Nanobody edits against a Ferrimonas primase/helicase domain

The target is a Ferrimonas protein containing a bacteriophage T7-like DNA primase/helicase Gp4 N-terminal domain: MRLQKIKAAANGNWCSIYAHLAIDVPKRGKQGPCPLCGGVDRFHYDDLEGRGTWHCRKCDGQQAGDGFSLVASYYGVSFNGSLELVARAIGMEE

The starting binder is a 112-residue nanobody: EVQLVESGGGLVQAGGSLRLSCVASGIGASLDFVAWYRQPPGNERDWVATIRGSRTVYADSVKGRFTVSRDNAKNTLYLQMNSLEPEDTATYYCWDNNRKIWGQGTLVTVSS

In silico complex, binder last:
Amino acid sequence: MRLQKIKAAANGNWCSIYAHLAIDVPKRGKQGPCPLCGGVDRFHYDDLEGRGTWHCRKCDGQQAGDGFSLVASYYGVSFNGSLELVARAIGMEE
Amino acid sequence: EVQLVESGGGLVQAGGSLRLSCVASGIGASLDFVAWYRQPPGNERDWVATIRGSRTVYADSVKGRFTVSRDNAKNTLYLQMNSLEPEDTATYYCWDNNRKIWGQGTLVTVSS
């Protein structure tokens, strides 16, 4: 399974992917609770270019990234682990 | 200060099973966001499985064969490993993601 195929299939689908992976994010464009650190109104999900992008003002580690980075941080996994979880969420298991 | 101690590793034949334990001790110890990793000889640590809250997720390489469970009363994380393969040979580590601490590791060797 290729990285490019997973990225393409995930693009524009991050709301559904997060829901499948039980990652609670605020509505796109709104601030709300951070799924990573638990902070109130510190997290923003803007989904730039369909990439699932996010920012948290308070997190001690990574404070921003794309959808794969959120999944990786949420479950404490490597980038490859995030690829596996996302592929599973969009039905591209192998 | 919280400490993680793994145990249960050993030598097992392919197709066999082992159960690993990770005991968390110290003031404030909890198992809210914990994981198993493994480091095969001469390689980097690879993710195996995570428990976060009530949700458990597994790496593709172990899904269906390994089961993670938690006993909060004992502050113990378990890894039940079934259908072991030689490729599962590694030092297995417990990881506390909230505190960014590792256990010392327990060696699992799977012979063919």
């Amino acid at each position: 399974m290729r990285l490019q195929k997973i990225k393409a299939a995930a693009n524009g689908n991050w709301c559904s992917i997060y829901a499948h992976l039980a990652i609670d994010v605020p509505k796109r464009g709104k601030q709300g609770p951070c799924p990573l650190c638990g902070g109130v109104d510190r997290f923003h999900y803007d989904d730039l270019e369909g990439r699932g992008t996010w920012h948290c003002r308070k997190c001690d580690g990574q404070q921003a990234g794309d959808g794969f980075s959120l999944v990786a941080s949420y479950y404490g996994v490597s980038f490859n682990g995030s690829l596996e979880l996302v592929a599973r969420a969009i039905g591209m298991e192998e | 200060e919280v400490q993680l101690v793994e145990s249960g590793g050993g030598l097992v034949q392919a197709g066999g099973s082992l159960r690993l334990s990770c005991v968390a001790s110290g003031i404030g110890a909890s198992l809210d966001f914990v994981a198993w990793y493994r480091q095969p000889p001469g390689n980097e640590r690879d993710w195996v499985a995570t428990i976060r809250g009530s949700r458990t997720v597994y790496a593709d390489s172990v899904k269906g064969r390994f089961t993670v469970s938690r006993d909060n009363a004992k502050n113990t994380l378990y890894l039940q490993m079934n259908s072991l393969e030689p490729e599962d040979t590694a030092t297995y580590y417990c990881w506390d993601n909230n505190r960014k601490i590792w256990g010392q590791g327990t060696l699992v060797t799977v012979s063919s």

The site centers on target residues 73 to 88, where a loop at G76, V77 and S78 joins two helical stretches. The nanobody meets it mainly through CDR2 and nearby framework, with help from CDR1. Numbering is sequential along each chain, not by an antibody scheme.

All structures and binding outcomes here are computer predictions, not measurements. Each step edits the best nanobody so far, called the template.

Q: Binder R52, in CDR2, hydrogen-bonds to the backbone of target P35 and Y74 and rests against Y74. If R52Y were the only difference from the template, would predicted binding stay the same?

A: No, it would decrease, and the variant has no reliable pose. Tyrosine probably cannot reach both backbone sites as the flexible arginine does. R52 stays.

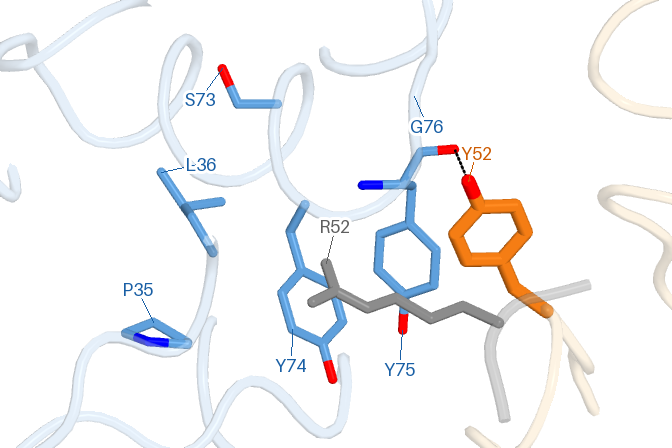
R52Y near target P35, Y74 and Y75, with the old side chain gray, the new one orange and target residues blue. Here and below, any dashes link polar atoms that lie close in one sampled model; the discussion ignores those that don't recur across predictions.

Q: Binder A59, in CDR2, grazes target E84 and R88. True or false: the A59H variant and the template are predicted to bind about equally?

A: False; the variant is predicted to bind worse, and its placement is uncertain. A ring may crowd the spot where neighboring binder residues Y58 and D60 hold target R88. A59 stays.

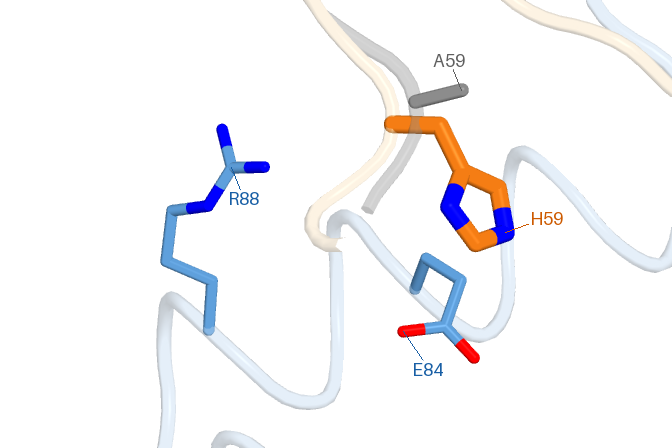
A59H beside target E84 and R88.

Q: Binder V57, in CDR2, packs against target Y75 and L85. Should I worry that V57L might wreck binding?

A: No, predicted binding improves greatly, and V57L enters the template. Leucine touches the same two residues, and its extra carbon probably fills this hydrophobic patch better. Elsewhere, binder D46 gains a hydrogen bond to target S78, while binder R52 loses its bond to target P35 and binder R55 leaves target A22.

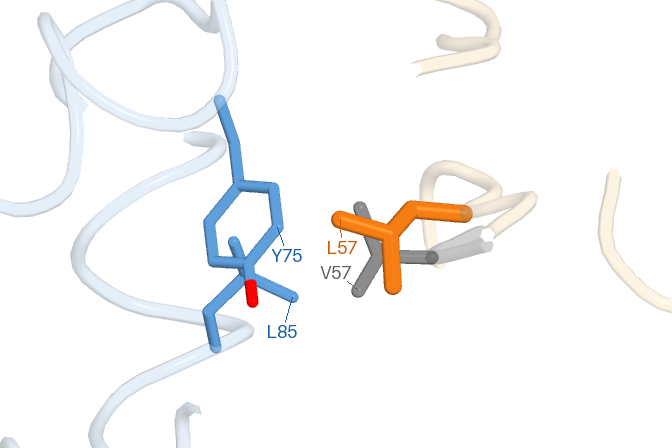
V57L with target Y75 and L85.

Q: Binder T56, in CDR2, makes no lasting contact with the target. Does the T56I variant retain less predicted affinity than the template?

A: No, it holds more, and T56I is carried forward. Isoleucine makes no lasting contact either, so the contacts do not explain the gain. It may steady the strand that carries L57.

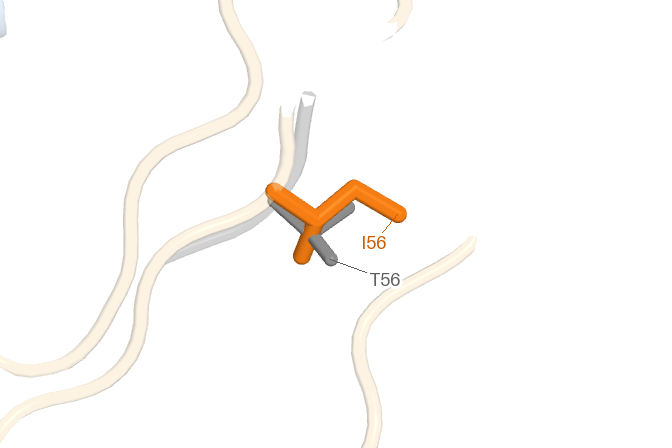
T56I, with no target residue close enough to draw.

Q: Binder A35, in CDR1, only brushes target G76. Which is predicted to bind more tightly, the A35L variant or the template?

A: The template, which keeps A35. Leucine does pack against target G76, but the bond from binder D46 to target S78 disappears. The added bulk may nudge the target loop out of position.

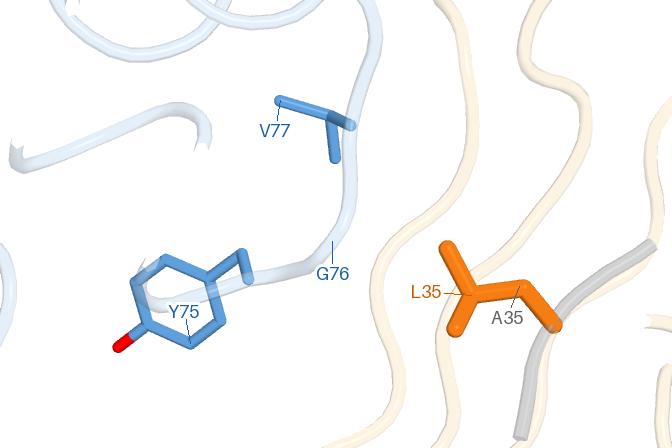
A35L near target Y75, G76 and V77.

Q: Binder Y58, in CDR2, hydrogen-bonds through its backbone to target R88. Is Y58R a neutral edit for binding?

A: No, it is predicted to be detrimental, so Y58 stays. The backbone bond survives, leaving no clear explanation in the contacts. The added positive charge may be unwelcome near target R88, or the tyrosine may support the nanobody's fold.

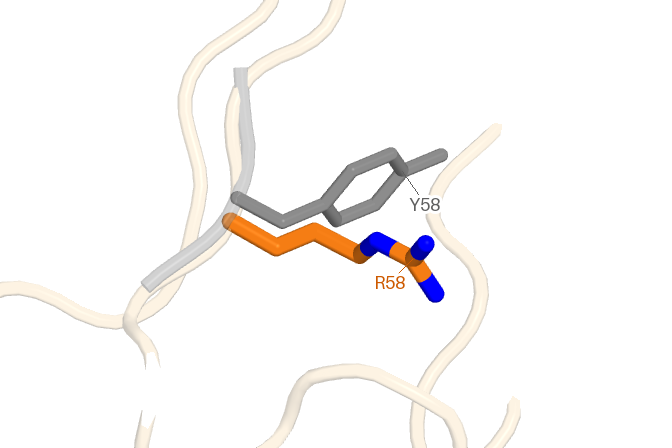
Y58R, with no target residue within drawing range.

Q: Binder R52 now lies against target Y74 and hydrogen-bonds to its backbone. With R52M as the only difference, would predicted binding stay the same?

A: No, it would fall sharply, with no dependable pose. Methionine is long and flexible but cannot donate a hydrogen bond. Together with R52Y, this suggests the position needs both arginine's reach and its polar tip. R52 stays.

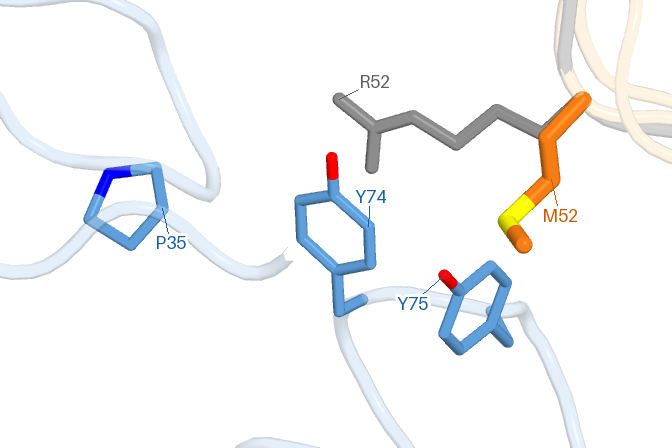
R52M overlaid on the template's pose, near target P35, Y74 and Y75.

Q: Binder T50, in CDR2, hydrogen-bonds to the backbone of target Y75. True or false: the T50R variant and the template are predicted to bind about equally?

A: False; the variant is predicted to bind far worse and finds no convincing placement. Threonine makes its bond at close range, where a long, charged side chain probably has no room. T50 stays.

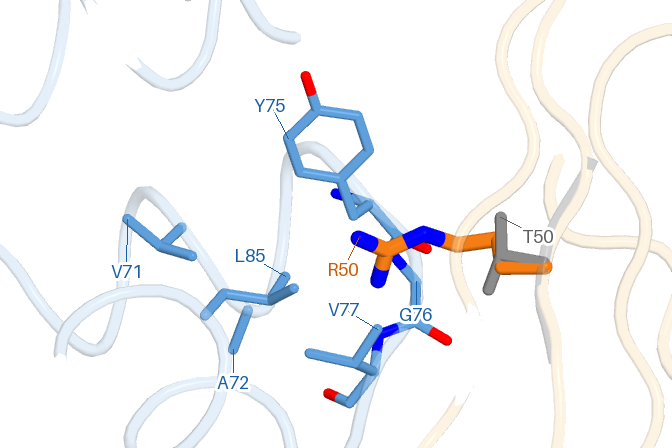
T50R overlaid on the template's pose, near target Y75, G76, V77 and L85.

Q: Binder L57 sits against target Y75 and L85. Should I worry that L57G might wreck binding?

A: Yes, binding is predicted to worsen greatly, and the pose becomes uncertain. Glycine has no side chain to cover the hydrophobic patch and may also loosen the strand. L57 stays.

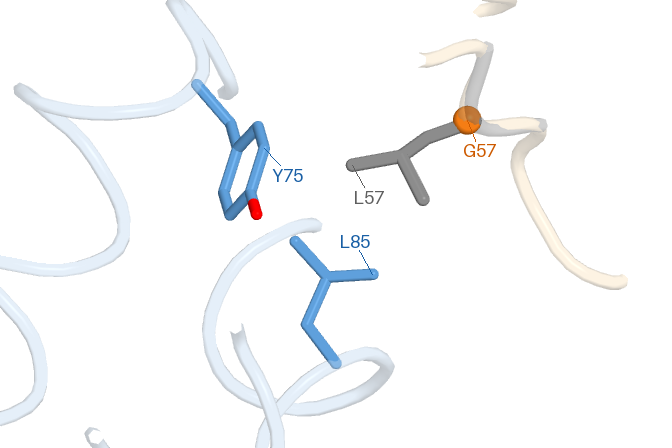
L57G overlaid on the template's pose, with target Y75 and L85.

Q: Binder R55, in CDR2, packs against target Y75. Does the R55T variant retain less predicted affinity than the template?

A: No, it holds more, and R55T joins the template. Threonine only skims target Y75, but binder R52 gains another hydrogen bond to target Y74. Removing a bulky positive neighbor may let R52 settle more favorably.

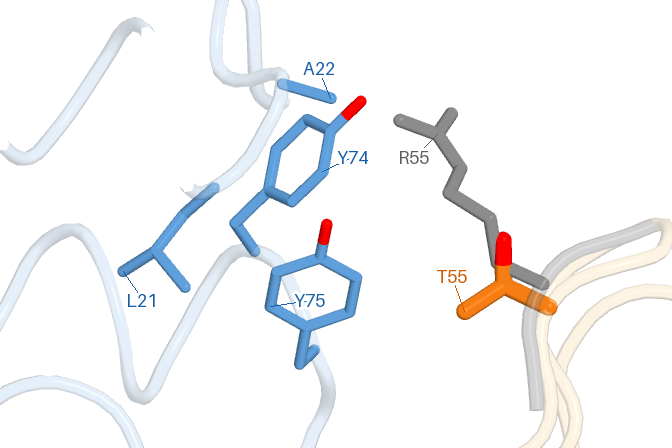
R55T near target L21, A22, Y74 and Y75.

Q: Binder N98, in CDR3, has no consistent contact with the target. Which is predicted to bind more tightly, the N98S variant or the template?

A: Neither; they look equivalent, and the template keeps N98. Serine also stays clear of the target, so exchanging these small polar residues probably matters little.

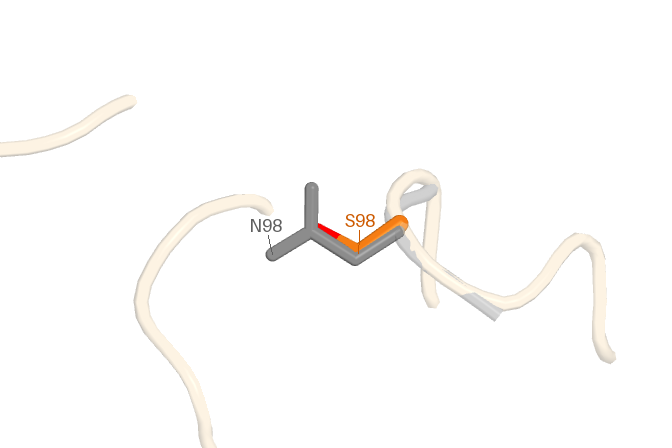
N98S, with no target residue near enough to show.

Q: Binder N97, in CDR3, lightly touches target S73 and G76. Is N97D a neutral edit for binding?

A: No, it is predicted to be strongly detrimental, so N97 stays. Aspartate keeps both light contacts, while binder D46 loses a hydrogen bond to target N80. The edit replaces a hydrogen-bond donor with a negative charge, which probably suits the nearby target backbone oxygens poorly.

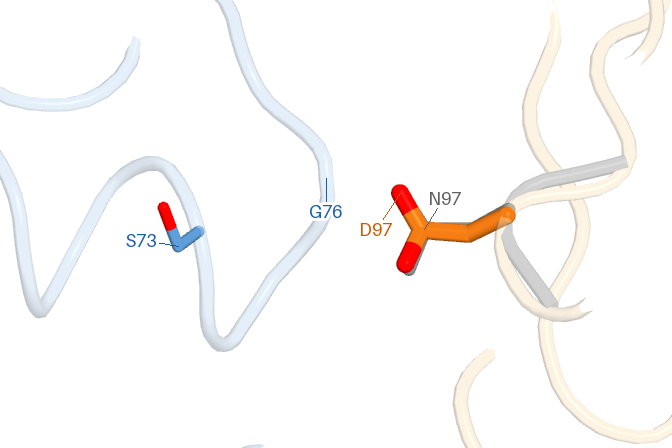
N97D beside target S73 and G76.

Q: Binder L57 still contacts target Y75 and L85, and the template now also carries R55T/T56I. If L57V were the only difference, would predicted binding stay the same?

A: No, it would drop steeply, leaving no trustworthy pose. The neighboring edits do not compensate for a return to valine, which seems too short to cover the patch well. L57 stays.

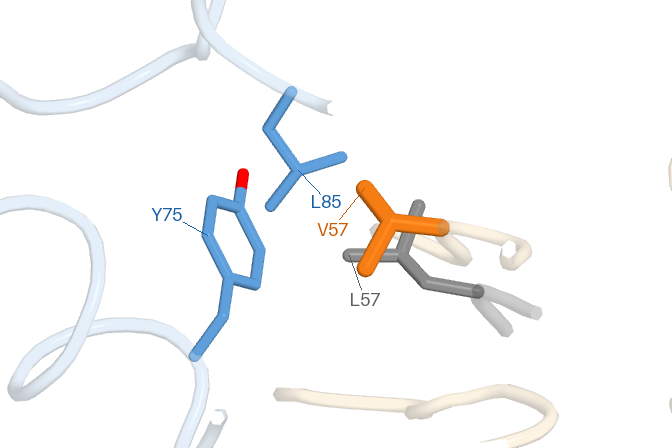
L57V with target Y75 and L85.

Q: L57W puts a large aromatic side chain where binder L57 meets target Y75 and L85. True or false: the variant and the template are predicted to bind about equally?

A: False; the variant is predicted to bind far worse and cannot be placed with confidence. With glycine and valine apparently too small and tryptophan too large, fit seems to matter as much as hydrophobicity. L57 stays.

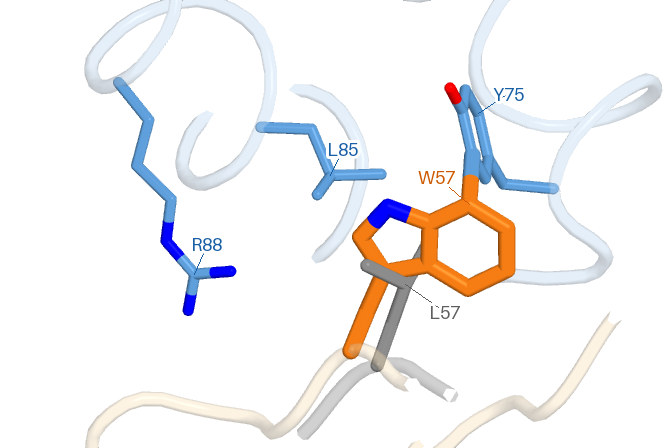
L57W near target Y75, L85 and R88.

Q: Binder T50 still bonds to the backbone of target Y75. Should I worry that T50W might wreck binding?

A: Yes, predicted binding is much worse, and no reliable pose emerges. Like arginine, tryptophan removes the hydroxyl and adds bulk in what is probably a tight space. T50 stays.

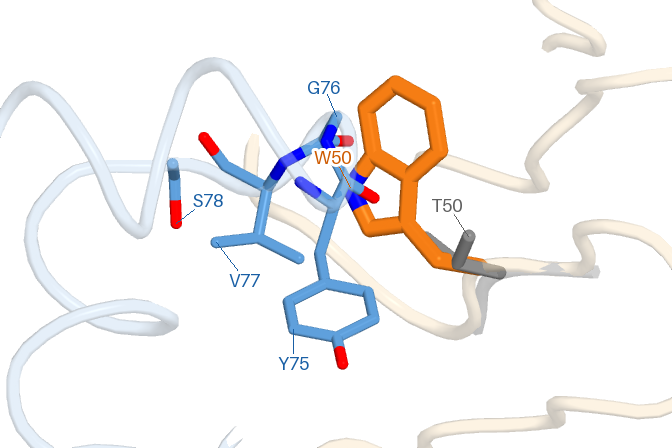
T50W overlaid on the template's pose, near target Y75, G76, V77 and S78.

Q: Binder N97 sits at the edge of target S73 and G76. Does the N97Y variant retain less predicted affinity than the template?

A: Yes, far less, and its pose is uncertain. Tyrosine may be too large, whereas aspartate has the size but not the chemistry. Both results point to a need for a compact, neutral hydrogen-bond donor. N97 stays.

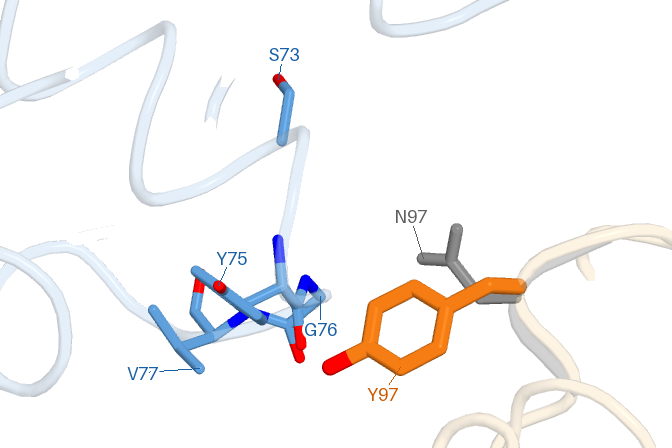
N97Y overlaid on the template's pose, near target S73, Y75, G76 and V77.

Q: Binder F33, in CDR1, packs against target Y74, Y75 and G76. Which is predicted to bind more tightly, the F33N variant or the template?

A: The F33N variant, which becomes the template. Asparagine hydrogen-bonds to the backbone of target Y74. Binder Y37 now packs against target G76, and binder T50 and T55 against target Y75. The smaller, polar side chain probably satisfies the exposed backbone while letting the surfaces close up.

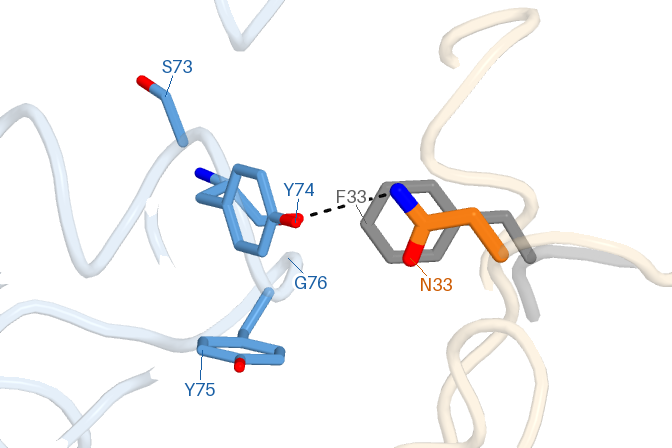
F33N near target S73, Y74, Y75 and G76.

The best design carries F33N/R55T/T56I/V57L and is predicted to bind far better than the start, with a confidently modelled interface: EVQLVESGGGLVQAGGSLRLSCVASGIGASLDNVAWYRQPPGNERDWVATIRGSTILYADSVKGRFTVSRDNAKNTLYLQMNSLEPEDTATYYCWDNNRKIWGQGTLVTVSS

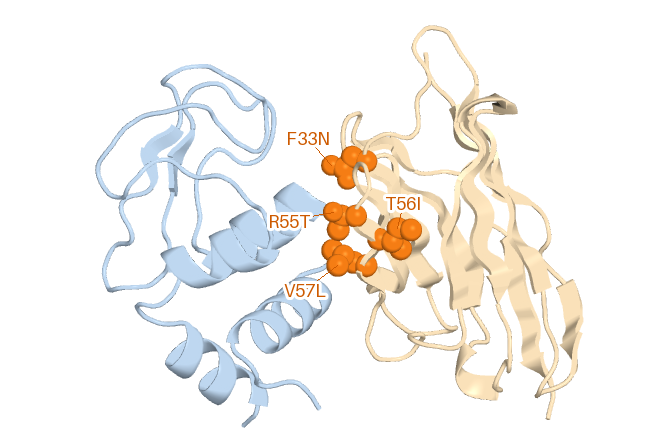
The final complex, with the target pale blue, the binder pale orange and side chains that differ from the start as orange spheres.

What this target wants, according to the predictions, is first a set of partners for its backbone from S73 to S78. Binder N97 bonds to the backbone of target S73, N33 and R52 to that of Y74, T50 to that of Y75, and Y37 to that of G76 and S78. The predictions favor compact, neutral polar side chains at binder positions 33, 50 and 97, and arginine at 52.

They also favor a well-fitted hydrophobic contact, with leucine at binder position 57 against target Y75 and L85. Threonine is preferred to arginine at 55, and isoleucine to threonine at 56, though 56 makes no steady target contact.

Other binder contacts have no edit testing them: W47 packs against target V77 and G81, D46 bonds to target S78, and D60 forms a salt bridge with target R88. Binder D60 and K63 also sit near like charges, target E84 and R88 respectively.

The predictions disfavor extra bulk at binder positions 35, 50, 59 and 97, negative charge at 97, arginine at 58, tyrosine or methionine at 52, and side chains smaller or much larger than leucine at 57.